# Designing a minibinder against yeast flavohemoprotein

Our target is the globin domain of flavohemoprotein from Saccharomyces cerevisiae. The site spans several helices and their adjoining loops, mixing nonpolar, polar and charged side chains.

Target sequence: MLAEKTRSIIKATVPVLEQQGTVITRTFYKNMLTEHTELLNIFNRTNQKVGAQPNALATTVLAAAKNIDDLSVLMDHVKQIGHKHRALQIKPEHYPIVGEYLLKAIKEVLGDAATPEIINAWGEAYQAIADIFITVEK

Starting binder, 82 residues: SEIERKMKRILELMDEGSDEARREAKRILREVLEDERLTGVDAFAAYLLGQAVFNQWGDDEDDPDALSYDEFMRLAEEALRR

Here is the predicted structure of the unmutated complex.
Amino acid sequence: MLAEKTRSIIKATVPVLEQQGTVITRTFYKNMLTEHTELLNIFNRTNQKVGAQPNALATTVLAAAKNIDDLSVLMDHVKQIGHKHRALQIKPEHYPIVGEYLLKAIKEVLGDAATPEIINAWGEAYQAIADIFITVEK
Amino acid sequence: SEIERKMKRILELMDEGSDEARREAKRILREVLEDERLTGVDAFAAYLLGQAVFNQWGDDEDDPDALSYDEFMRLAEEALRR
């Protein structure tokens, strides 16, 4: 369960990050996929499969963060879908890489406003969100 | 609620797995995403369900009227902004 202080920071910063969502998404995926080319197949929109796409993952994290107070309800929904039909096709070992580059993109977008306290709060929020998907996908 | 019933119906159709079930599931998914009452956590749940639908079946290239992944994403992003 995320601390109240962490949830407050997330709720205060989500509107700014949503306004910059396109920049965050482009920065995140460009840097991550350039440095981790093995992830291209996971995020590639191929003729045979529609897996987790760059926009889908960013949308997922921001939408979950918008609903940070309701993560237990989100967990129930994800369990129902993921138990039967895997919703995101991201391997558990790749979520730390995703988190690293998402936090870097947030820091770049926030610039001087990216205090350690804000970045740590987003790191905790990301881990809570990723744990939901890692748990369901085991 | 009506939206919850439609989402449960989509899950049932995914278990059936037939071509008819595929088309019906995508039709219902569009109805759910276009419902302006779909907001908050319910919009997020519908978005995740749609991702699961397209992971199972992909695009219907033989039916130009069927919901495509690009169109699904557009509707989902709009719903999530509500």
């Amino acid at each position: 369960m995320l601390a109240e202080k962490t949830r407050s920071i997330i709720k205060a910063t989500v509107p700014v990050l949503e306004q910059q969502g396109t920049v965050i998404t482009r920065t995140f995926y460009k840097n991550m996929l350039t440095e981790h080319t093995e992830l291209l197949n996971i995020f590639n929109r191929t003729n045979q499969k529609v897996g987790a796409q760059p926009n889908a993952l960013a949308t997922t994290v921001l939408a979950a963060a918008k609903n940070i107070d309701d993560l237990s309800v989100l967990m129930d929904h994800v369990k129902q879908i993921g138990h039967k039909h895997r919703a995101l096709q991201i391997k558990p070992e790749h979520y730390p890489i995703v988190g690293e580059y998402l936090l870097k993109a947030i820091k770049e977008v926030l610039g001087d406003a990216a205090t350690p306290e804000i970045i740590n709060a987003w790191g905790e929020a990301y881990q809570a969100i990723a744990d939901i998907f890692i748990t369901v996908e085991k | 609620s009506e939206i919850e019933r439609k989402m449960k119906r989509i899950l049932e159709l995914m278990d059936e797995g037939s071509d008819e079930a595929r088309r019906e599931a995508k039709r219902i998914l569009r109805e759910v995403l276009e419902d302006e009452r779909l907001t908050g956590v319910d919009a997020f749940a519908a978005y995740l369900l749609g991702q699961a639908v397209f992971n199972q079946w992909g695009d219907d290239e033989d039916d130009p009227d069927a919901l495509s992944y690009d169109e699904f994403m557009r509707l989902a992003e709009e719903a999530l902004r509500r």

Every structure and binding change here is a computational prediction, not an observation. Each variant is built from, and compared with, the best design so far, which we call the working design.

## 1. V41R, N55S and D70V

Problem: The binder's Val41 lies against target Asn67, Asp70, Val73 and Leu74. Its Asn55 hydrogen-bonds to the target backbone at Arg86 and Ala87, and its Asp70 forms a salt bridge with target Arg45. Judge the variant combining V41R, N55S and D70V: does binding drop?

Solution: No, predicted binding holds steady, and the working design stays. Arg41 touches target Val73 and hydrogen-bonds through its backbone to target His77. Ser55 only touches target Gln89, and the salt bridge disappears. Gains may offset losses.

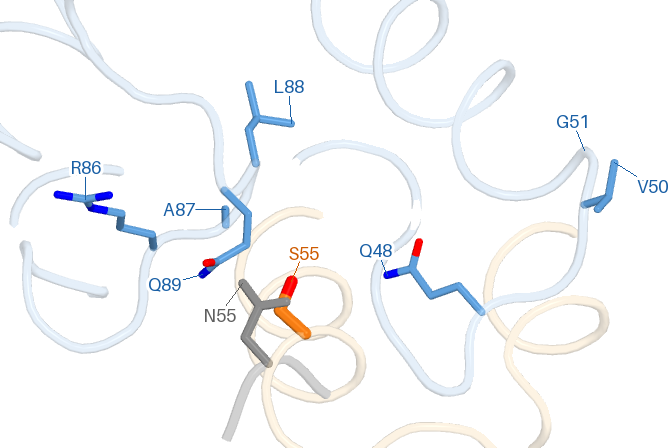
N55S near target Arg86, Ala87 and Gln89, with the old side chain gray, the new one orange and target residues blue. Here and below, any dashes link polar atoms that lie close in one sampled model; some don't hold up in repeat predictions, and the text doesn't count them.

## 2. R22K, N55Y and D70E

Problem: R22K changes a binder residue with no stable target contact, while N55Y and D70E replace the same hydrogen-bonding asparagine and salt-bridging aspartate. Is this variant predicted to improve on the working design?

Solution: No, it is a large step backward, and we discard it. The binder cannot be placed reliably, so contacts cannot tell us which edit is responsible.

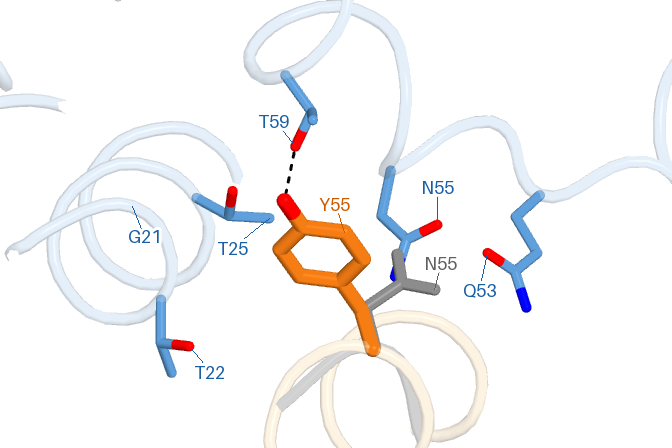
N55Y, with the old binder laid onto the new pose near target Thr22, Gln53 and Thr59.

## 3. N55Y

Problem: Binder Asn55 touches target Gln89 as well as bonding to the neighboring backbone. Does N55Y alone sacrifice binding strength?

Solution: Yes, a great deal of predicted strength is sacrificed, so Asn55 stays. No dependable binding arrangement emerges. In this sequence, a bulky ring may be unable to replace the small amide's hydrogen bonds.

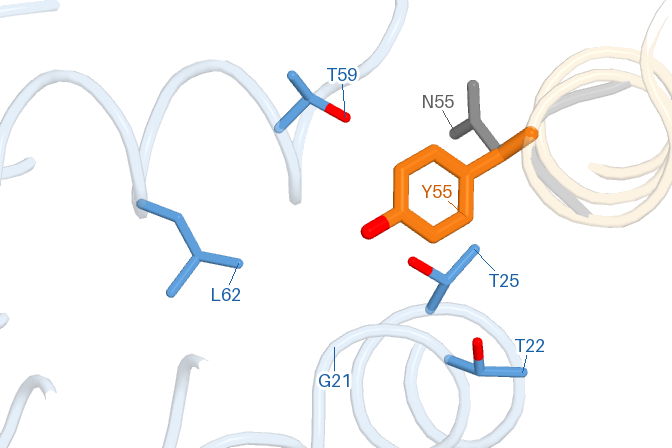
N55Y, with the old binder overlaid on the new pose near target Thr22, Thr25 and Leu62.

## 4. D60G

Problem: Asp60 sits in a binder loop, without lasting target contact. Is binding preserved, improved, or reduced following D60G?

Solution: Predicted binding is reduced, and we set the edit aside. The binder's placement becomes uncertain. Glycine may loosen the loop, but contacts offer no explanation.

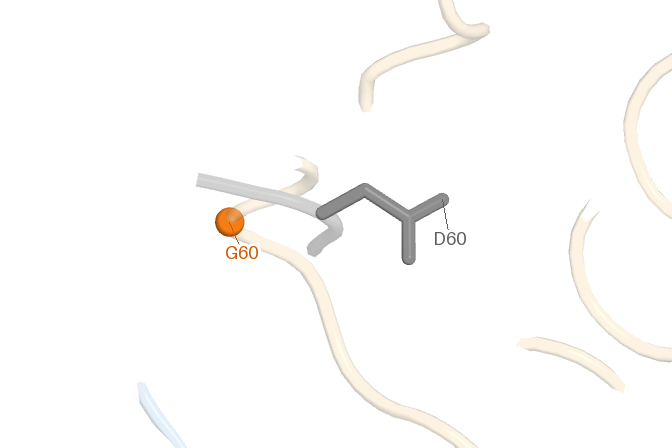
D60G, with the old binder overlaid on the new pose and no target residue close enough to draw.

## 5. Q51D

Problem: Gln51, in the binder's third helix, just grazes target Ala56 and Ala87. Judge the Q51D variant: does binding drop?

Solution: Yes, predicted binding drops steeply, so we keep Gln51. There is no trustworthy pose to inspect. A short, charged side chain may be costly beside two alanines, and aspartate also tends to destabilize helices.

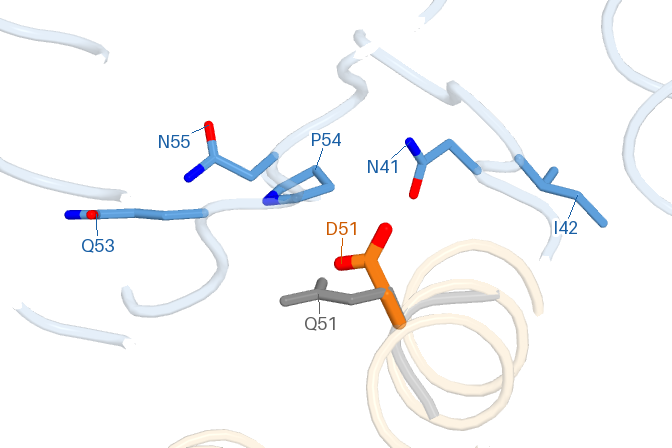
Q51D, with the old binder superimposed on the new pose near target Asn41, Gln53 and Pro54.

## 6. F44L

Problem: Phe44, in the same binder helix, rests against target Thr60, Ala63, Ala64 and Leu74. Would you expect the F44L variant to improve on the working design?

Solution: Yes, it is a predicted improvement and becomes the working design. Leu44 touches the same residues, suggesting that its smaller, branched shape better suits this largely nonpolar patch. Elsewhere, binder Asp42 gains a hydrogen bond to target His77, while binder Tyr47 loses one to target Thr60.

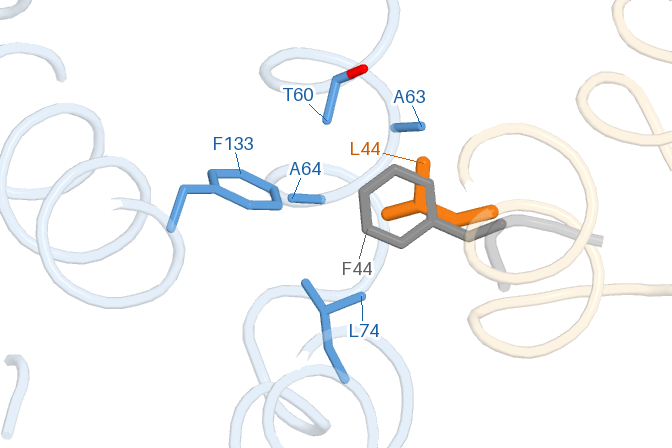
F44L among target Thr60, Ala63, Ala64 and Leu74.

## 7. K8R

Problem: Lys8, in the binder's first helix, has no regular partner on the target. Does K8R sacrifice binding strength?

Solution: No, predicted strength is preserved, and the working design is unchanged. Arg8 finds no steady partner either, so exchanging one positive side chain for another probably matters little here.

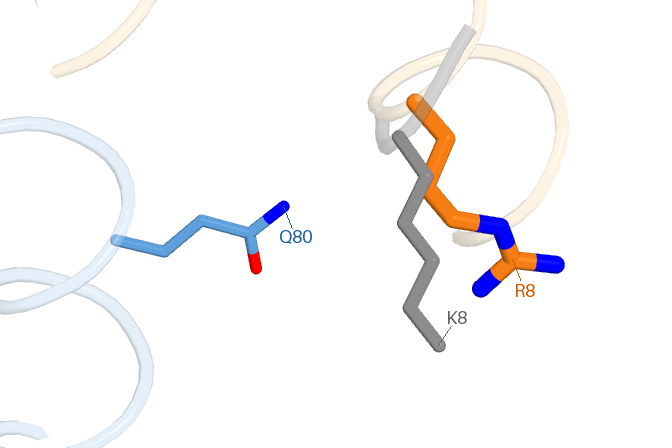
K8R near target Gln80.

## 8. A52E, N55Y and D60G

Problem: The binder's Ala52, in its third helix, touches target His85 and Ala87. Its Asn55 bonds to that same target loop, and its Asp60 has no stable contact. Is binding preserved, improved, or reduced following A52E, N55Y and D60G together?

Solution: Predicted binding is improved, and all three edits carry forward. Glu52 lies against target Ile81 and Ala87 and hydrogen-bonds to the latter's backbone. Tyr55 touches target Ala87, and its backbone bonds to target Lys49.

N55Y and D60G each hurt the starting design, so context evidently matters. Glu52 may replace the loop attachment lost with Asn55, but A52E is never tested alone, and the binder now also carries Leu44.

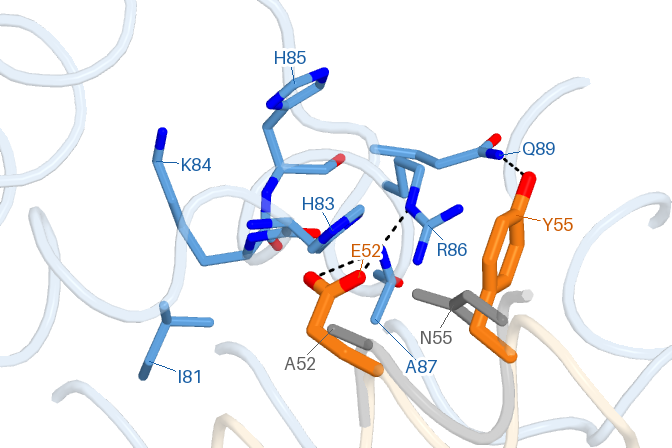
N55Y and A52E beside target Ile81, His85, Arg86, Ala87 and Gln89.

## 9. Q51M

Problem: Binder Gln51 still only brushes target Ala56 and Ala87. Judge the Q51M variant: does binding drop?

Solution: No, it holds steady in the prediction, and Gln51 stays. Met51 makes the same faint contacts. Glutamine and methionine are both uncharged, flexible and comfortable in helices, which may explain why they are tolerated where aspartate is not.

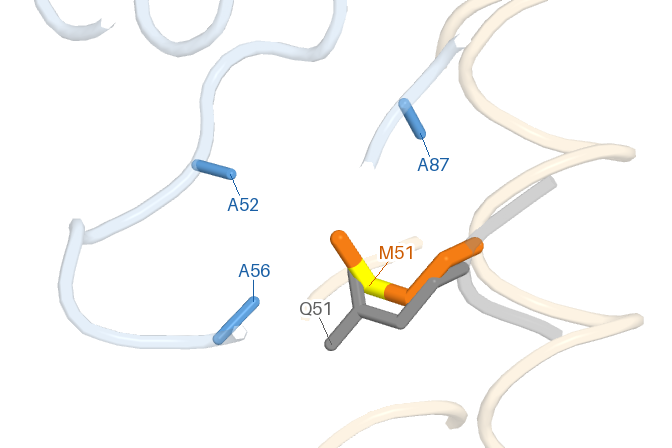
Q51M near target Ala52, Ala56 and Ala87.

## 10. Y55N

Problem: Binder Tyr55 touches target Ala87 and bonds through its backbone to target Lys49. Is restoring asparagine with Y55N predicted to improve on the working design?

Solution: No, the two are roughly equal, so Tyr55 remains. Asn55 keeps the backbone bond, although binder positions 52 and 55 both lose contact with target Ala87. The earlier joint gain therefore seems to require neither the tyrosine ring nor those particular contacts.

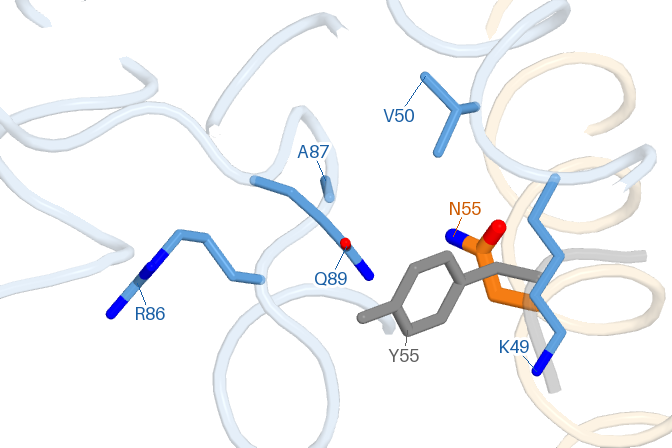
Y55N near target Lys49, Ala87 and Gln89.

## 11. V41L

Problem: Val41, in the binder's third helix, meets target Asn67, Asp70 and Val73. Does V41L sacrifice binding strength?

Solution: Yes, predicted strength is sacrificed, and we keep valine. Leu41 retains those neighbors and adds target Leu74, while binder Glu52 loses its bond to target Ala87. Leucine might shift the helix, but the contacts leave the cause unclear: the larger arginine is tolerated in variant 1, alongside other edits.

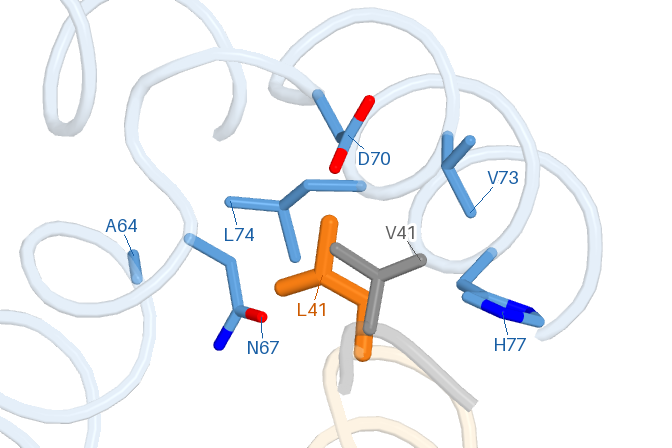
V41L among target Asn67, Asp70, Val73 and Leu74.

## 12. L44M

Problem: Binder Leu44 occupies the patch formed by target Thr60, Ala63, Ala64 and Leu74. Is binding preserved, improved, or reduced following L44M?

Solution: Computed binding is greatly reduced, so Leu44 stays. Met44 reaches the same residues, but binder Tyr47 and Leu48 lose contact with target Thr59 and Thr60, respectively. Since leucine outperforms both phenylalanine and methionine, shape probably matters as well as nonpolar character.

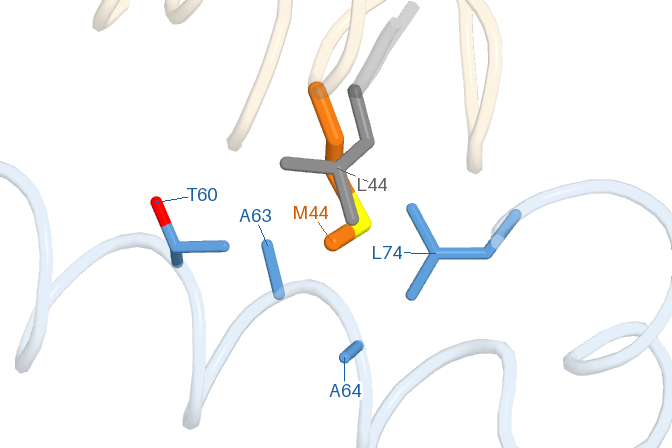
L44M against target Thr60, Ala63, Ala64 and Leu74.

## 13. V41N, Y47S and Y55E

Problem: The binder's Val41 meets target Asn67, Asp70 and Val73; its Tyr47 covers target Ala56 and Thr59; and its Tyr55 contacts target Lys49 and Ala87. Judge the variant combining V41N, Y47S and Y55E: does binding drop?

Solution: Yes, modelled binding drops sharply, and none of these edits is kept. No reliable complex emerges. Removing so much nonpolar surface is a plausible cause, though we cannot single out one edit.

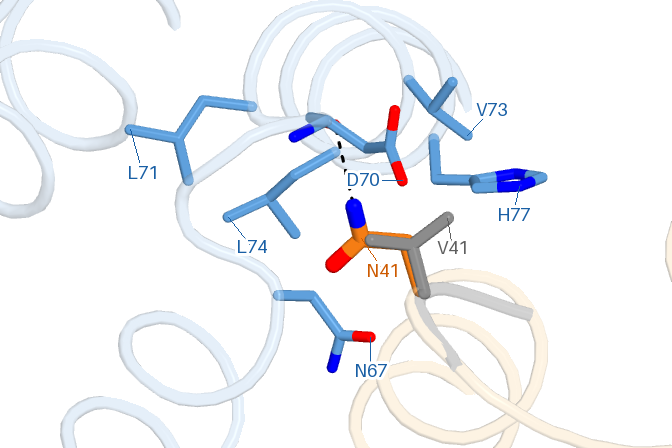
V41N near target Asn67, Asp70, Val73 and Leu74.

## 14. L44N

Problem: Return to binder Leu44, seated against target Thr60, Ala63, Ala64 and Leu74. Would you expect the L44N variant to improve on the working design?

Solution: No, it is predicted to be a large step backward, and leucine remains. Asn44 touches target Ala63 and Leu74 and hydrogen-bonds to the backbone of target Ala64. That bond probably cannot repay the cost of moving a polar amide from water into nonpolar surroundings.

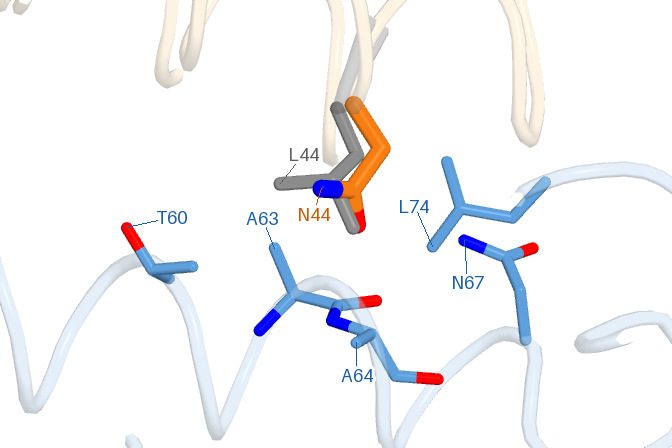
L44N beside target Ala63, Ala64 and Leu74.

## 15. E78K

Problem: Glu78, in the binder's fourth helix, makes no persistent target contact. Does reversing its charge with E78K sacrifice binding strength?

Solution: No, predicted strength improves, and we keep the edit. Lys78 also lacks a steady partner, though binder Met14 now touches target Lys84 and binder Glu52 touches target Arg86. An indirect electrostatic effect is possible, but the contacts do not establish a cause.

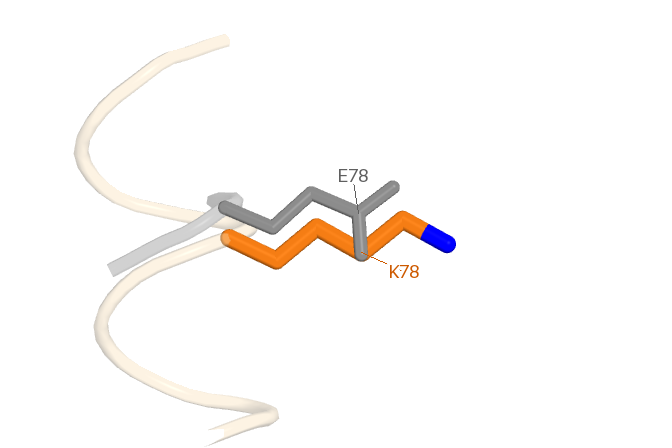
E78K, with no target residue near enough to draw.

## What this target wants

The best design overall is variant 15, carrying F44L, A52E, N55Y, D60G and E78K. It is predicted to bind far better than the start, with moderate confidence in its modelled interface.

Final sequence: SEIERKMKRILELMDEGSDEARREAKRILREVLEDERLTGVDALAAYLLGQEVFYQWGDGEDDPDALSYDEFMRLAEKALRR

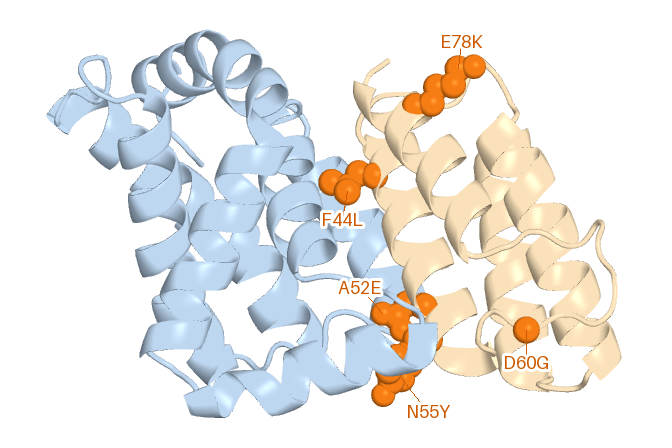
The final complex, with the target pale blue, the binder pale orange and side chains that differ from the start as orange spheres.

The predictions favor an interface centered on the binder's third helix. The clearest preference is for leucine at position 44, against target Thr60, Ala63, Ala64 and Leu74. Around it, the binder keeps a compact Val41, an aromatic Tyr47 and a nonpolar Leu48, although Tyr47 is never edited alone and Leu48 is untested.

At the target loop around Arg86 and Ala87, the favored binder offers a hydrogen-bonding Glu52, introduced together with Gly60 in its own loop. In that setting, binder position 55 accepts tyrosine or asparagine. Position 51 suits uncharged glutamine or methionine, and position 78, outside the contact surface, favors lysine over glutamate. Unedited polar contacts also link binder Asp15 to target Lys84 and binder Asp42 to target His77.

The predictions discourage methionine or asparagine at binder position 44, leucine at 41, aspartate at 51, and stripping nonpolar surface from 41, 47 and 55 together. They also disfavor N55Y or D60G alone in the starting sequence, so judge each edit in the design that will carry it.